Editing a minibinder against an HTH asnC-type domain-containing protein

The target is an HTH asnC-type domain-containing protein from Bacteroidota.

Target sequence: MDKLDQTDRKILQLLQQDCRITIKELSEKLYLSNTPVYERVKKLERNGIIKNYVAVLDPEKIDKSMVVFISVSITKHTRDVVEQLRNDALALPEVMEFYITSGSFDAMMKIMVKDMHAFQFFLQEKLSTLEYITRFNSTFVISSSDKIGYDL

Starting binder sequence: DENYEMLLVAFEYDAEKGIADNDIYINNQKVASAVFDLKTKELKADSKAKVEKKDGKYIITATYDGKTVTGTAPESKMKQGTAVLDVKVQ

Predicted complex (target, then binder):
């Protein structure tokens, strides 16, 4: 895997700000011609440094404004039960992120729902069906802040 | 008649300790807290709500927006101390 040079890093920075930027616009900002910039972008895609291009949505505008982190413990810490938990959790549309963790709990998941009623339904009709869960703790997010883009 | 919704929502559950810590919500507003004993099936609320258990039903009474709201749920509808309660306006 080739190391990222300074030109590659500048390309990635510009793409993280607006991925709709054209090869022409990139080339203008980099003081390079179109062909070598196009080839660099394609190489970054082939190498998997650029994984995907996706729209970033505002959860509040799509009825997903309630964020809850749920930590869970399971009955057995075998590979089979851990994998079952991961697969069962990720099959639930409310589960946006899933983490295997160390410490007092075995896993943590990020839940996004519309409101407390939707969360109660998720607990009662979905999470409770995972009989191998022996403990859970819900941490409700009151407010959040994030950053978009890596420092390169 | 009014569209009141009462929810009992467990935010912490521990099968070994045999308890679930819950909050009571009316129309998305937290009005009280309660502890559900998984072994005895008793529900004990804080001072902001009244809980009775009669004829296999839980009866929860709390204040919301200056009004007294009463919700009921049969014991069979309790899962890990969480439930939707049937609200009757009197």
């Amino acid at each position: 895997m080739d190391k990222l040079d300074q030109t590659d890093r500048k390309i990635l920075q510009l793409l993280q700000q607006d991925c709709r930027i054209t090869i022409k616009e990139l080339s203008e900002k980099l003081y390079l011609s179109n062909t070598p910039v196009y080839e660099r972008v394609k190489k970054l895609e082939r190498n998997g440094i650029i994984k995907n291009y996706v729209a970033v949505l505002d959860p509040e505008k799509i009825d997903k404004s309630m964020v809850v982190f749920i930590s869970v413990s399971i009955t057995k810490h075998t590979r089979d039960v851990v994998e079952q938990l991961r697969n069962d959790a990720l099959a639930l549309p409310e589960v946006m992120e899933f983490y295997i963790t160390s410490g007092s709990f075995d896993a943590m998941m990020k839940i996004m729902v519309k409101d407390m009623h939707a969360f109660q339904f998720f607990l009662q009709e979905k999470l409770s069906t995972l009989e191998y869960i022996t403990r859970f703790n819900s941490t409700f997010v009151i407010s959040s802040s994030d950053k978009i883009g890596y420092d390169l | 008649d009014e569209n009141y919704e009462m929810l009992l929502v467990a935010f912490e559950y521990d099968a070994e300790k045999g308890i679930a810590d819950n909050d009571i919500y009316i129309n998305n507003q937290k009005v009280a807290s309660a502890v559900f004993d998984l072994k005895t099936k008793e529900l004990k609320a804080d001072s902001k709500a009244k809980v009775e258990k009669k004829d296999g039903k839980y009866i929860i009474t709390a204040t919301y927006d200056g009004k007294t709201v009463t919700g009921t749920a049969p014991e069979s509808k309790m899962k890990q101390g969480t439930a939707v309660l049937d609200v009757k306006v009197q």

All structures and binding outcomes here are computed, and none has been tested by experiment.

1. Tyr25→Leu/Gln80→Asn. Binder Tyr25, on the second strand, rests against target Met116, and loop residue Gln80 against target Ser128. The variant is predicted to associate with the target far less readily than the starting design, which is kept. No reliable bound arrangement emerges. Leucine may be a poor substitute for the ring beside the methionine, but the two edits cannot be separated.

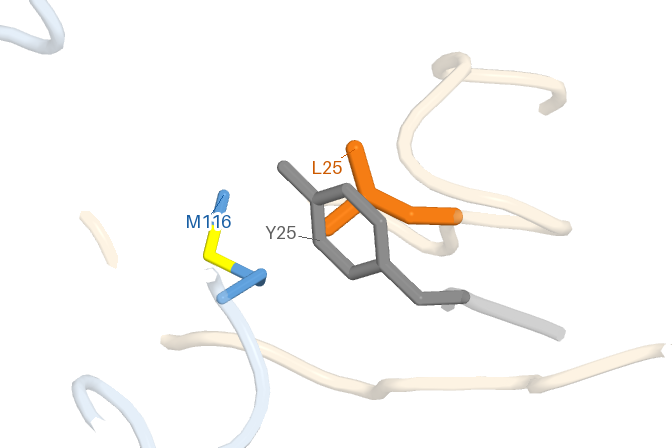
Tyr25→Leu beside target Met116, with the old side chain gray, the new one orange and target residues blue. Dashes in these pictures mark polar contacts in a single prediction; a bond that most other predictions lack is treated as absent in the text.

2. Val84→Ser. This valine, on the binder's eighth strand, only grazes target Gln120 and Gln124. The prediction is a large regression from the starting design, and the edit is dropped. The variant has no dependable placement on the target. Such faint contacts hardly explain the loss; a small polar side chain may support the strand or its local packing less well.

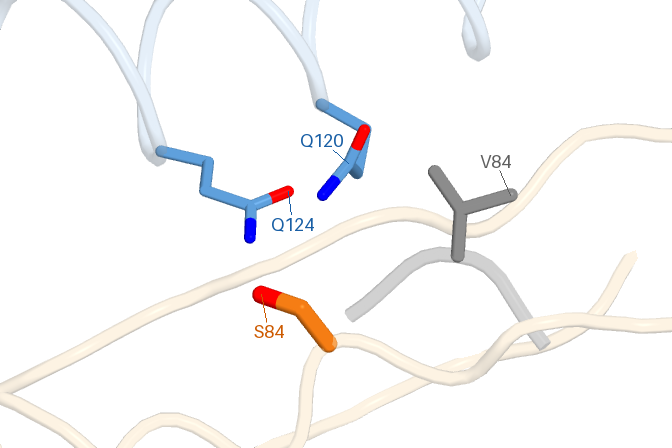
Val84→Ser laid onto the earlier design's pose, with target Gln120 and Gln124.

3. Tyr13→Ile. On the binder's first strand, Tyr13 lies across target Thr134, Arg135 and Phe136 and pairs its backbone with Phe136. The variant is expected to bind far worse, so tyrosine stays. The modeled complex is too uncertain to read. A short, branched side chain probably cannot cover this target strand as the ring does.

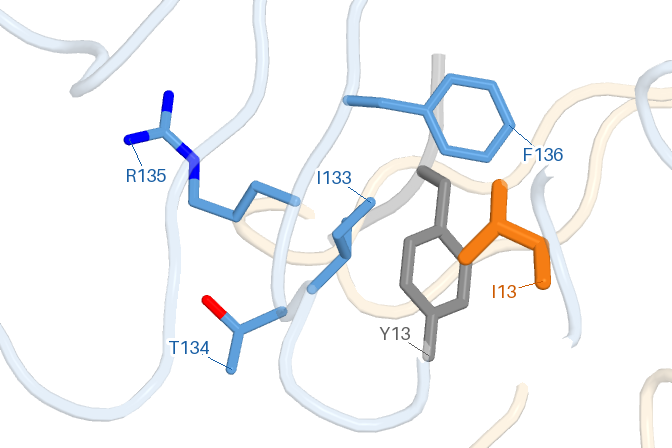
Tyr13→Ile superimposed on the earlier pose, with target Ile133, Thr134, Arg135 and Phe136.

4. Leu8→Gln. Binder Leu8, also on the first strand, has only marginal contact with target Gln120. With this edit, predicted affinity falls sharply, and the starting design stands. No trustworthy binding mode is found. Leucine may serve the binder's own hydrophobic packing, which a polar amide would disturb.

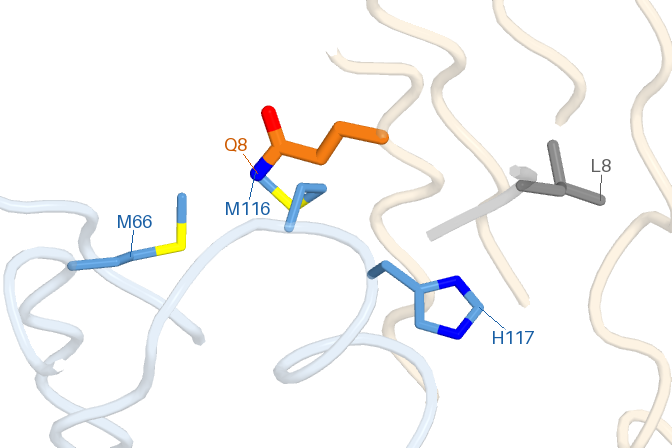
Leu8→Gln laid onto the earlier pose, with target Met66, Met116 and His117.

5. Tyr13→Lys. The edit replaces the binder ring that covers target Thr134, Arg135 and Phe136. This binder is computed to bind more weakly than the starting design and is set aside. Lysine keeps the backbone pairing and packing with Phe136 and hydrogen-bonds to the backbone of target Ile133, but no longer covers Thr134 or Arg135. Binder Phe11 adds a backbone hydrogen bond to target Ser138, and binder Glu12 meets target Asn137. These gains apparently do not make up for the ring's broad surface.

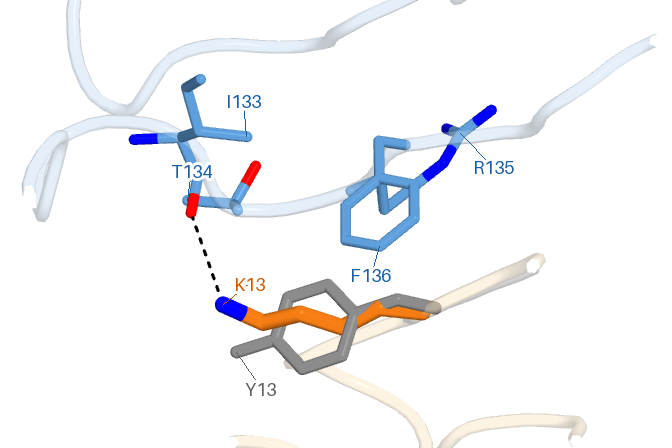
Tyr13→Lys with target Ile133, Thr134, Arg135 and Phe136.

6. Val84→Lys. The binder's valine sits at the fringe of target Gln120 and Gln124. The verdict on predicted binding is an improvement, and this becomes the best design so far. Lys84 reaches His117 on the target helix, while binder Thr82 gains contact with target Gln120. Lysine's long aliphatic stem plausibly offers both reach and packing that serine lacks.

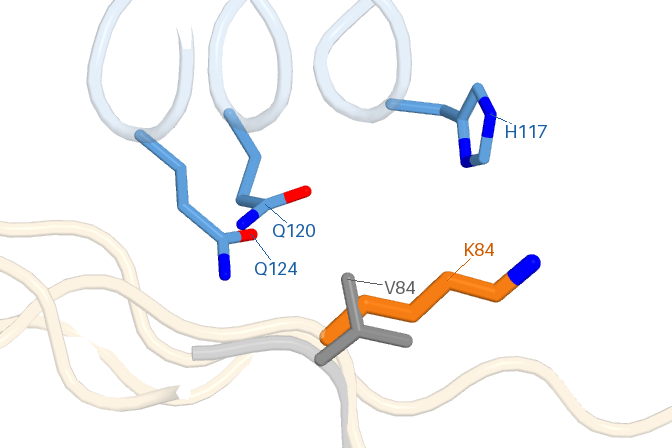
Val84→Lys with target His117, Gln120 and Gln124.

7. Ala83→Ser. Binder Ala83, on the eighth strand, brushes target Gln120 and Gln124. The variant is predicted to associate about as readily as the best design so far and is not adopted. Serine touches the same glutamines just as lightly, so its hydroxyl seems to find no useful partner.

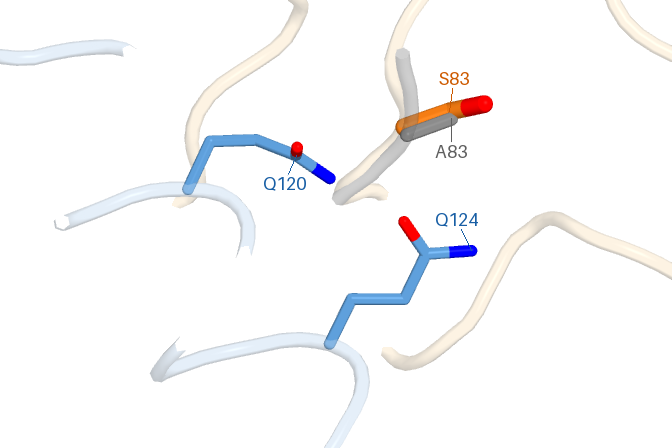
Ala83→Ser with target Gln120 and Gln124.

8. Phe11→Ile. Binder Phe11, on the first strand, pairs with target Ser138 through the backbone. The model gives an improvement on the best design so far, and Ile11 is carried forward with Lys84. Isoleucine keeps the pairing and settles against target Ser138 and Phe140, while binder Glu12 gains contact with target Asn137. A β-branched side chain suits a strand and may seat this stretch more snugly.

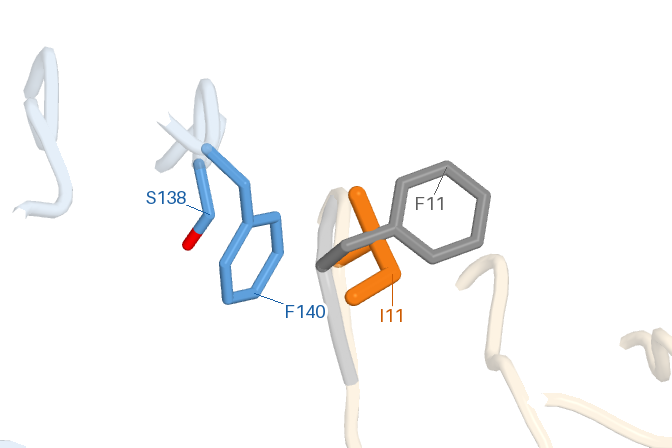
Phe11→Ile with target Ser138 and Phe140.

9. Val9→Ile/Ala15→Arg. Binder Val9, on the first strand, nestles against Met116, Phe119 and Gln120 of the target helix. Ala15, in the following binder loop, touches target Thr134 and pairs with its backbone. The variant is expected to bind about equally well, and neither edit is kept. Ile9 has the same partners as valine, while Arg15 adds hydrogen bonds to the backbone of target Glu131 and Ile133. Either those bonds add little or the bulkier Ile9 offsets them.

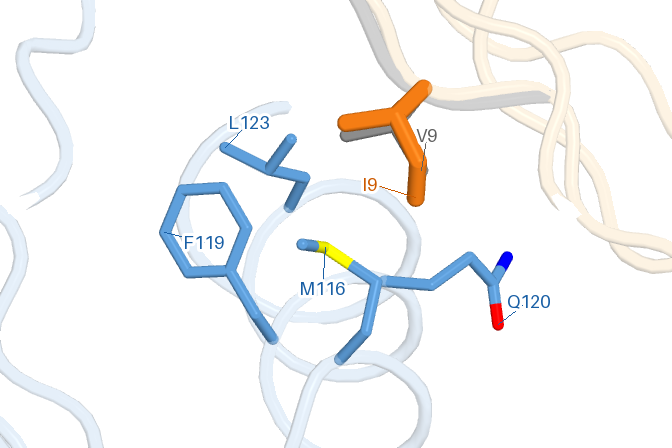
Val9→Ile with target Met116, Phe119, Gln120 and Leu123.

10. Asp14→Ala/Tyr25→His. Binder Asp14, on the first strand, forms a salt bridge with target Arg135, and binder Tyr25 leans on target Met116. As a result of the pair, computed affinity drops steeply, and both are discarded. The binder cannot be placed with confidence. Alanine removes the charge and histidine offers a smaller, more polar ring, so either or both could be responsible.

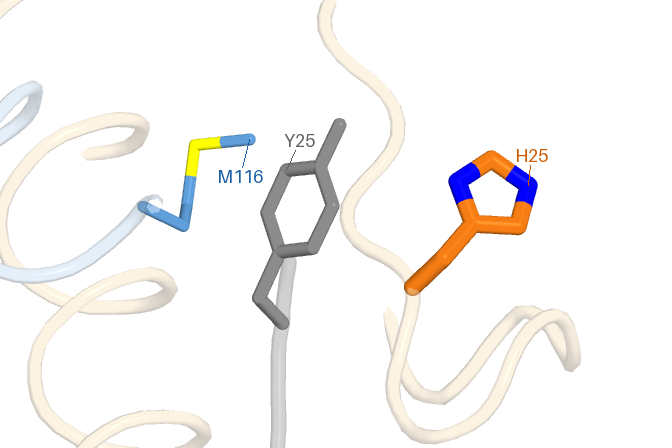
Tyr25→His superimposed on the earlier pose, with target Met116.

11. Glu5→Asp/Leu7→Ala. Binder loop residue Glu5 touches and hydrogen-bonds to target His117. Leu7, on the binder's first strand, contacts target Met116, His117 and Gln120. This binder is predicted to bind more weakly than the best design so far and is not kept. Asp5 still touches His117 but loses the hydrogen bond, Ala7 reaches only Gln120, and binder Glu12 leaves target Asn137. Shorter side chains likely loosen the grip on the helix, though each edit's share is unknown.

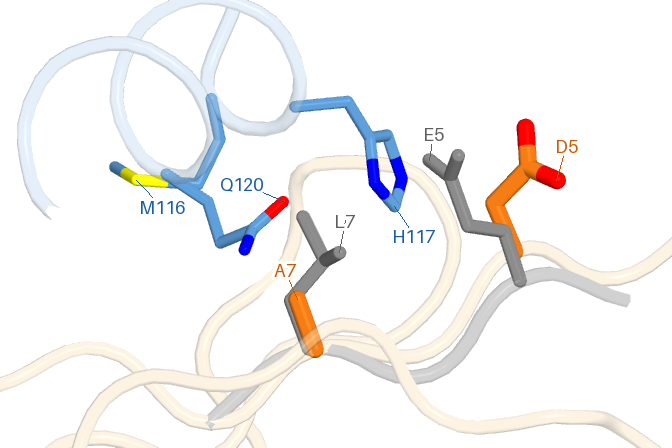
Glu5→Asp/Leu7→Ala with target Met116, His117 and Gln120.

12. Glu5→Met/Ile11→Trp. Binder Glu5 hydrogen-bonds to target His117, and binder Ile11 sits against target Ser138 and Phe140. The computed verdict is roughly steady binding, so the best design so far stands. Met5 touches His117 without the hydrogen bond, Trp11 keeps only its backbone pairing, and binder Glu12 loses target Asn137. The contacts do not explain why these losses cost so little.

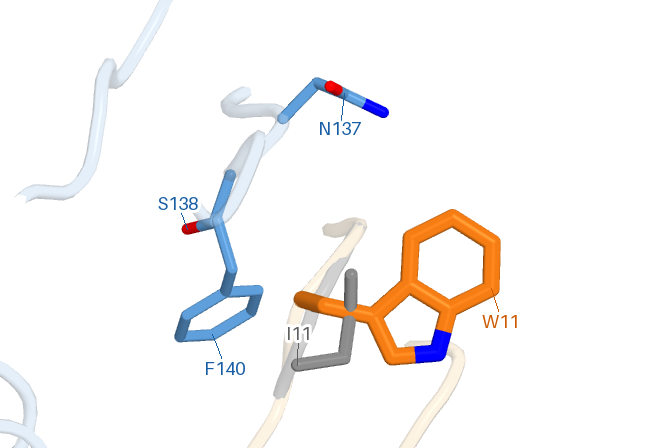
Ile11→Trp with target Asn137, Ser138 and Phe140.

13. Leu7→Tyr. The binder's leucine fits against target Met116, His117 and Gln120. In the model, the variant associates less readily than the best design so far, and leucine stays. Tyrosine keeps His117 and Gln120 but loses Met116. Binder Glu5 also parts from His117, and binder Val9 from Gln120, which suggests that the larger ring displaces its neighbors.

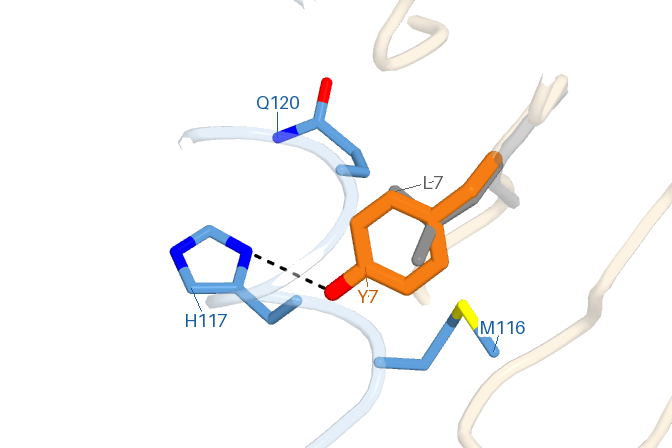
Leu7→Tyr with target Met116, His117 and Gln120.

14. Tyr25→Gln. The binder's ring lies against target Met116. The predicted result is a large regression from the best design so far, and the edit is rejected. Glutamine still touches Met116, so contact alone does not account for the drop. A broad aromatic face may suit the methionine better or help hold the binder's fold, consistent with the paired variants carrying leucine or histidine here.

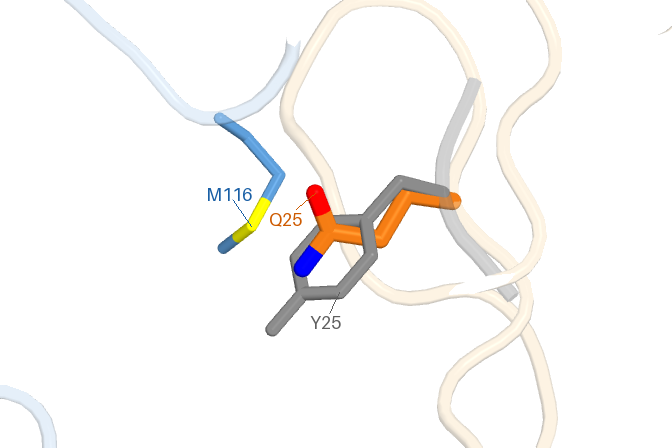
Tyr25→Gln with target Met116.

15. Asn28→Phe. Asn28, in a binder loop, hydrogen-bonds to the backbone of target Met116. The variant is expected to bind far worse, so asparagine remains. Phenylalanine spreads over target Asp115, Met116 and His117, but its ring cannot make that hydrogen bond. The added surface probably fails to compensate for leaving a backbone group without its partner.

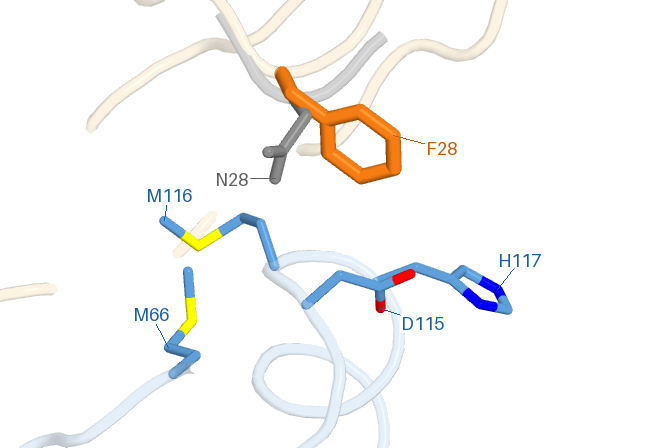
Asn28→Phe with target Met66, Asp115, Met116 and His117.

16. Ala15→Thr. Binder Ala15 touches target Thr134 and pairs with its backbone. With this edit, predicted affinity roughly holds, and the best design so far is unchanged. Threonine preserves those contacts and adds a hydrogen bond to the Thr134 backbone. The new bond may do little more than replace one to water.

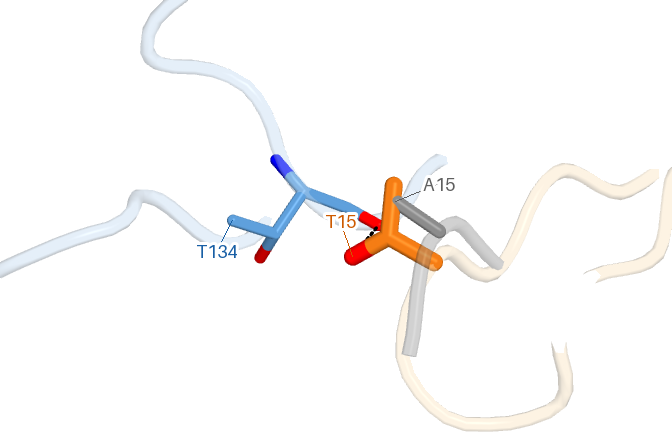
Ala15→Thr with target Thr134.

17. Leu7→Arg. Binder Leu7 presents a nonpolar surface to target Met116, His117 and Gln120. This binder is computed to bind more weakly than the best design so far and is dropped. Arginine hydrogen-bonds to His117 and still meets Gln120 but loses Met116, while binder Glu5 and Lys84 both lose His117. Alanine and tyrosine here also give up Met116, so that hydrophobic contact likely matters.

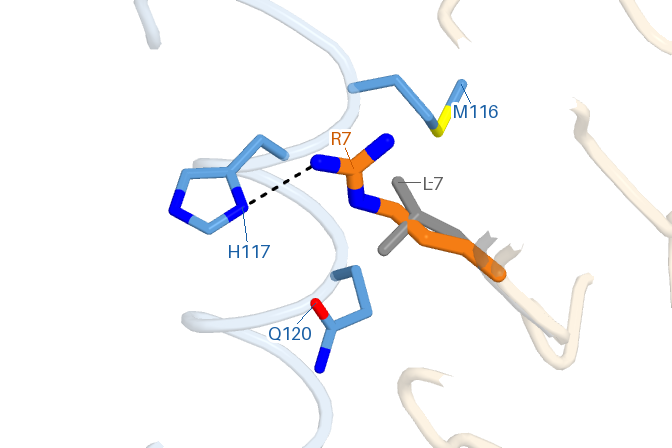
Leu7→Arg with target Met116, His117 and Gln120.

18. Ala15→Arg/Asn22→Leu. Binder Ala15 rests on target Thr134 and pairs with its backbone, whereas Asn22, on the binder's second strand, has no persistent target contact. The verdict is improved predicted binding, and both edits are kept. Arg15 retains Thr134 and hydrogen-bonds to the backbone of target Glu131 and Ile133. Leu22 also lacks a regular target partner and may act through the binder's fold. Arg15 makes the same bonds alongside Ile9 with no net gain, and neither edit is tested alone, so the credit belongs to the pair.

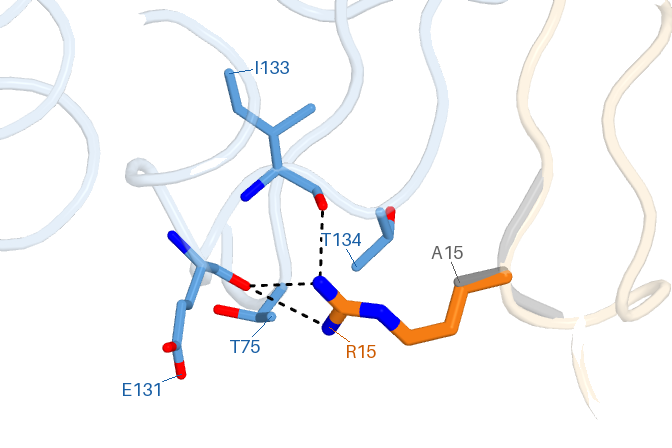
Ala15→Arg with target Thr75, Glu131, Ile133 and Thr134.

The best design overall carries Phe11→Ile/Ala15→Arg/Asn22→Leu/Val84→Lys. It is predicted to bind far better than the start, and its interface is modeled with confidence.

Final binder sequence: DENYEMLLVAIEYDREKGIADLDIYINNQKVASAVFDLKTKELKADSKAKVEKKDGKYIITATYDGKTVTGTAPESKMKQGTAKLDVKVQ

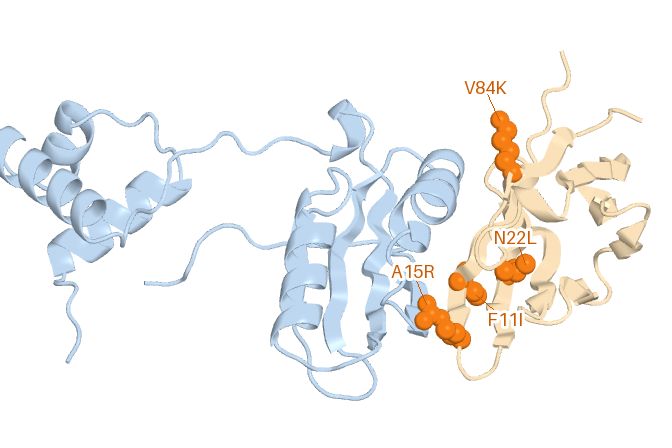
The whole final complex, with the target pale blue, the binder pale orange and side chains that differ from the start as orange spheres.

The predictions favor a binder that pairs with the target strand from Thr134 to Ser138 while covering the target helix from Met116 to Ser128. Along the strand, binder positions 11, 13 and 15 supply the backbone hydrogen bonds. Position 13 favors tyrosine over isoleucine or lysine, and position 11 favors isoleucine over phenylalanine. Position 15 is tolerant, with arginine helping in combination with Leu22. Binder Asp14 complements target Arg135, although its contribution is not isolated.

Along the helix, the models favor surrounding target Met116 with medium aliphatic side chains at binder positions 7 and 9, tyrosine at 25 and a hydrogen-bonding asparagine at 28. They also favor a long lysine at binder position 84 that reaches target His117. Within the binder, they disfavor bulky or charged replacements for Leu7, glutamine at 8 or 25, phenylalanine at 28 and serine at 84. Extra hydrogen bonds do not reliably improve predicted binding, and residues with little target contact are not necessarily free to change.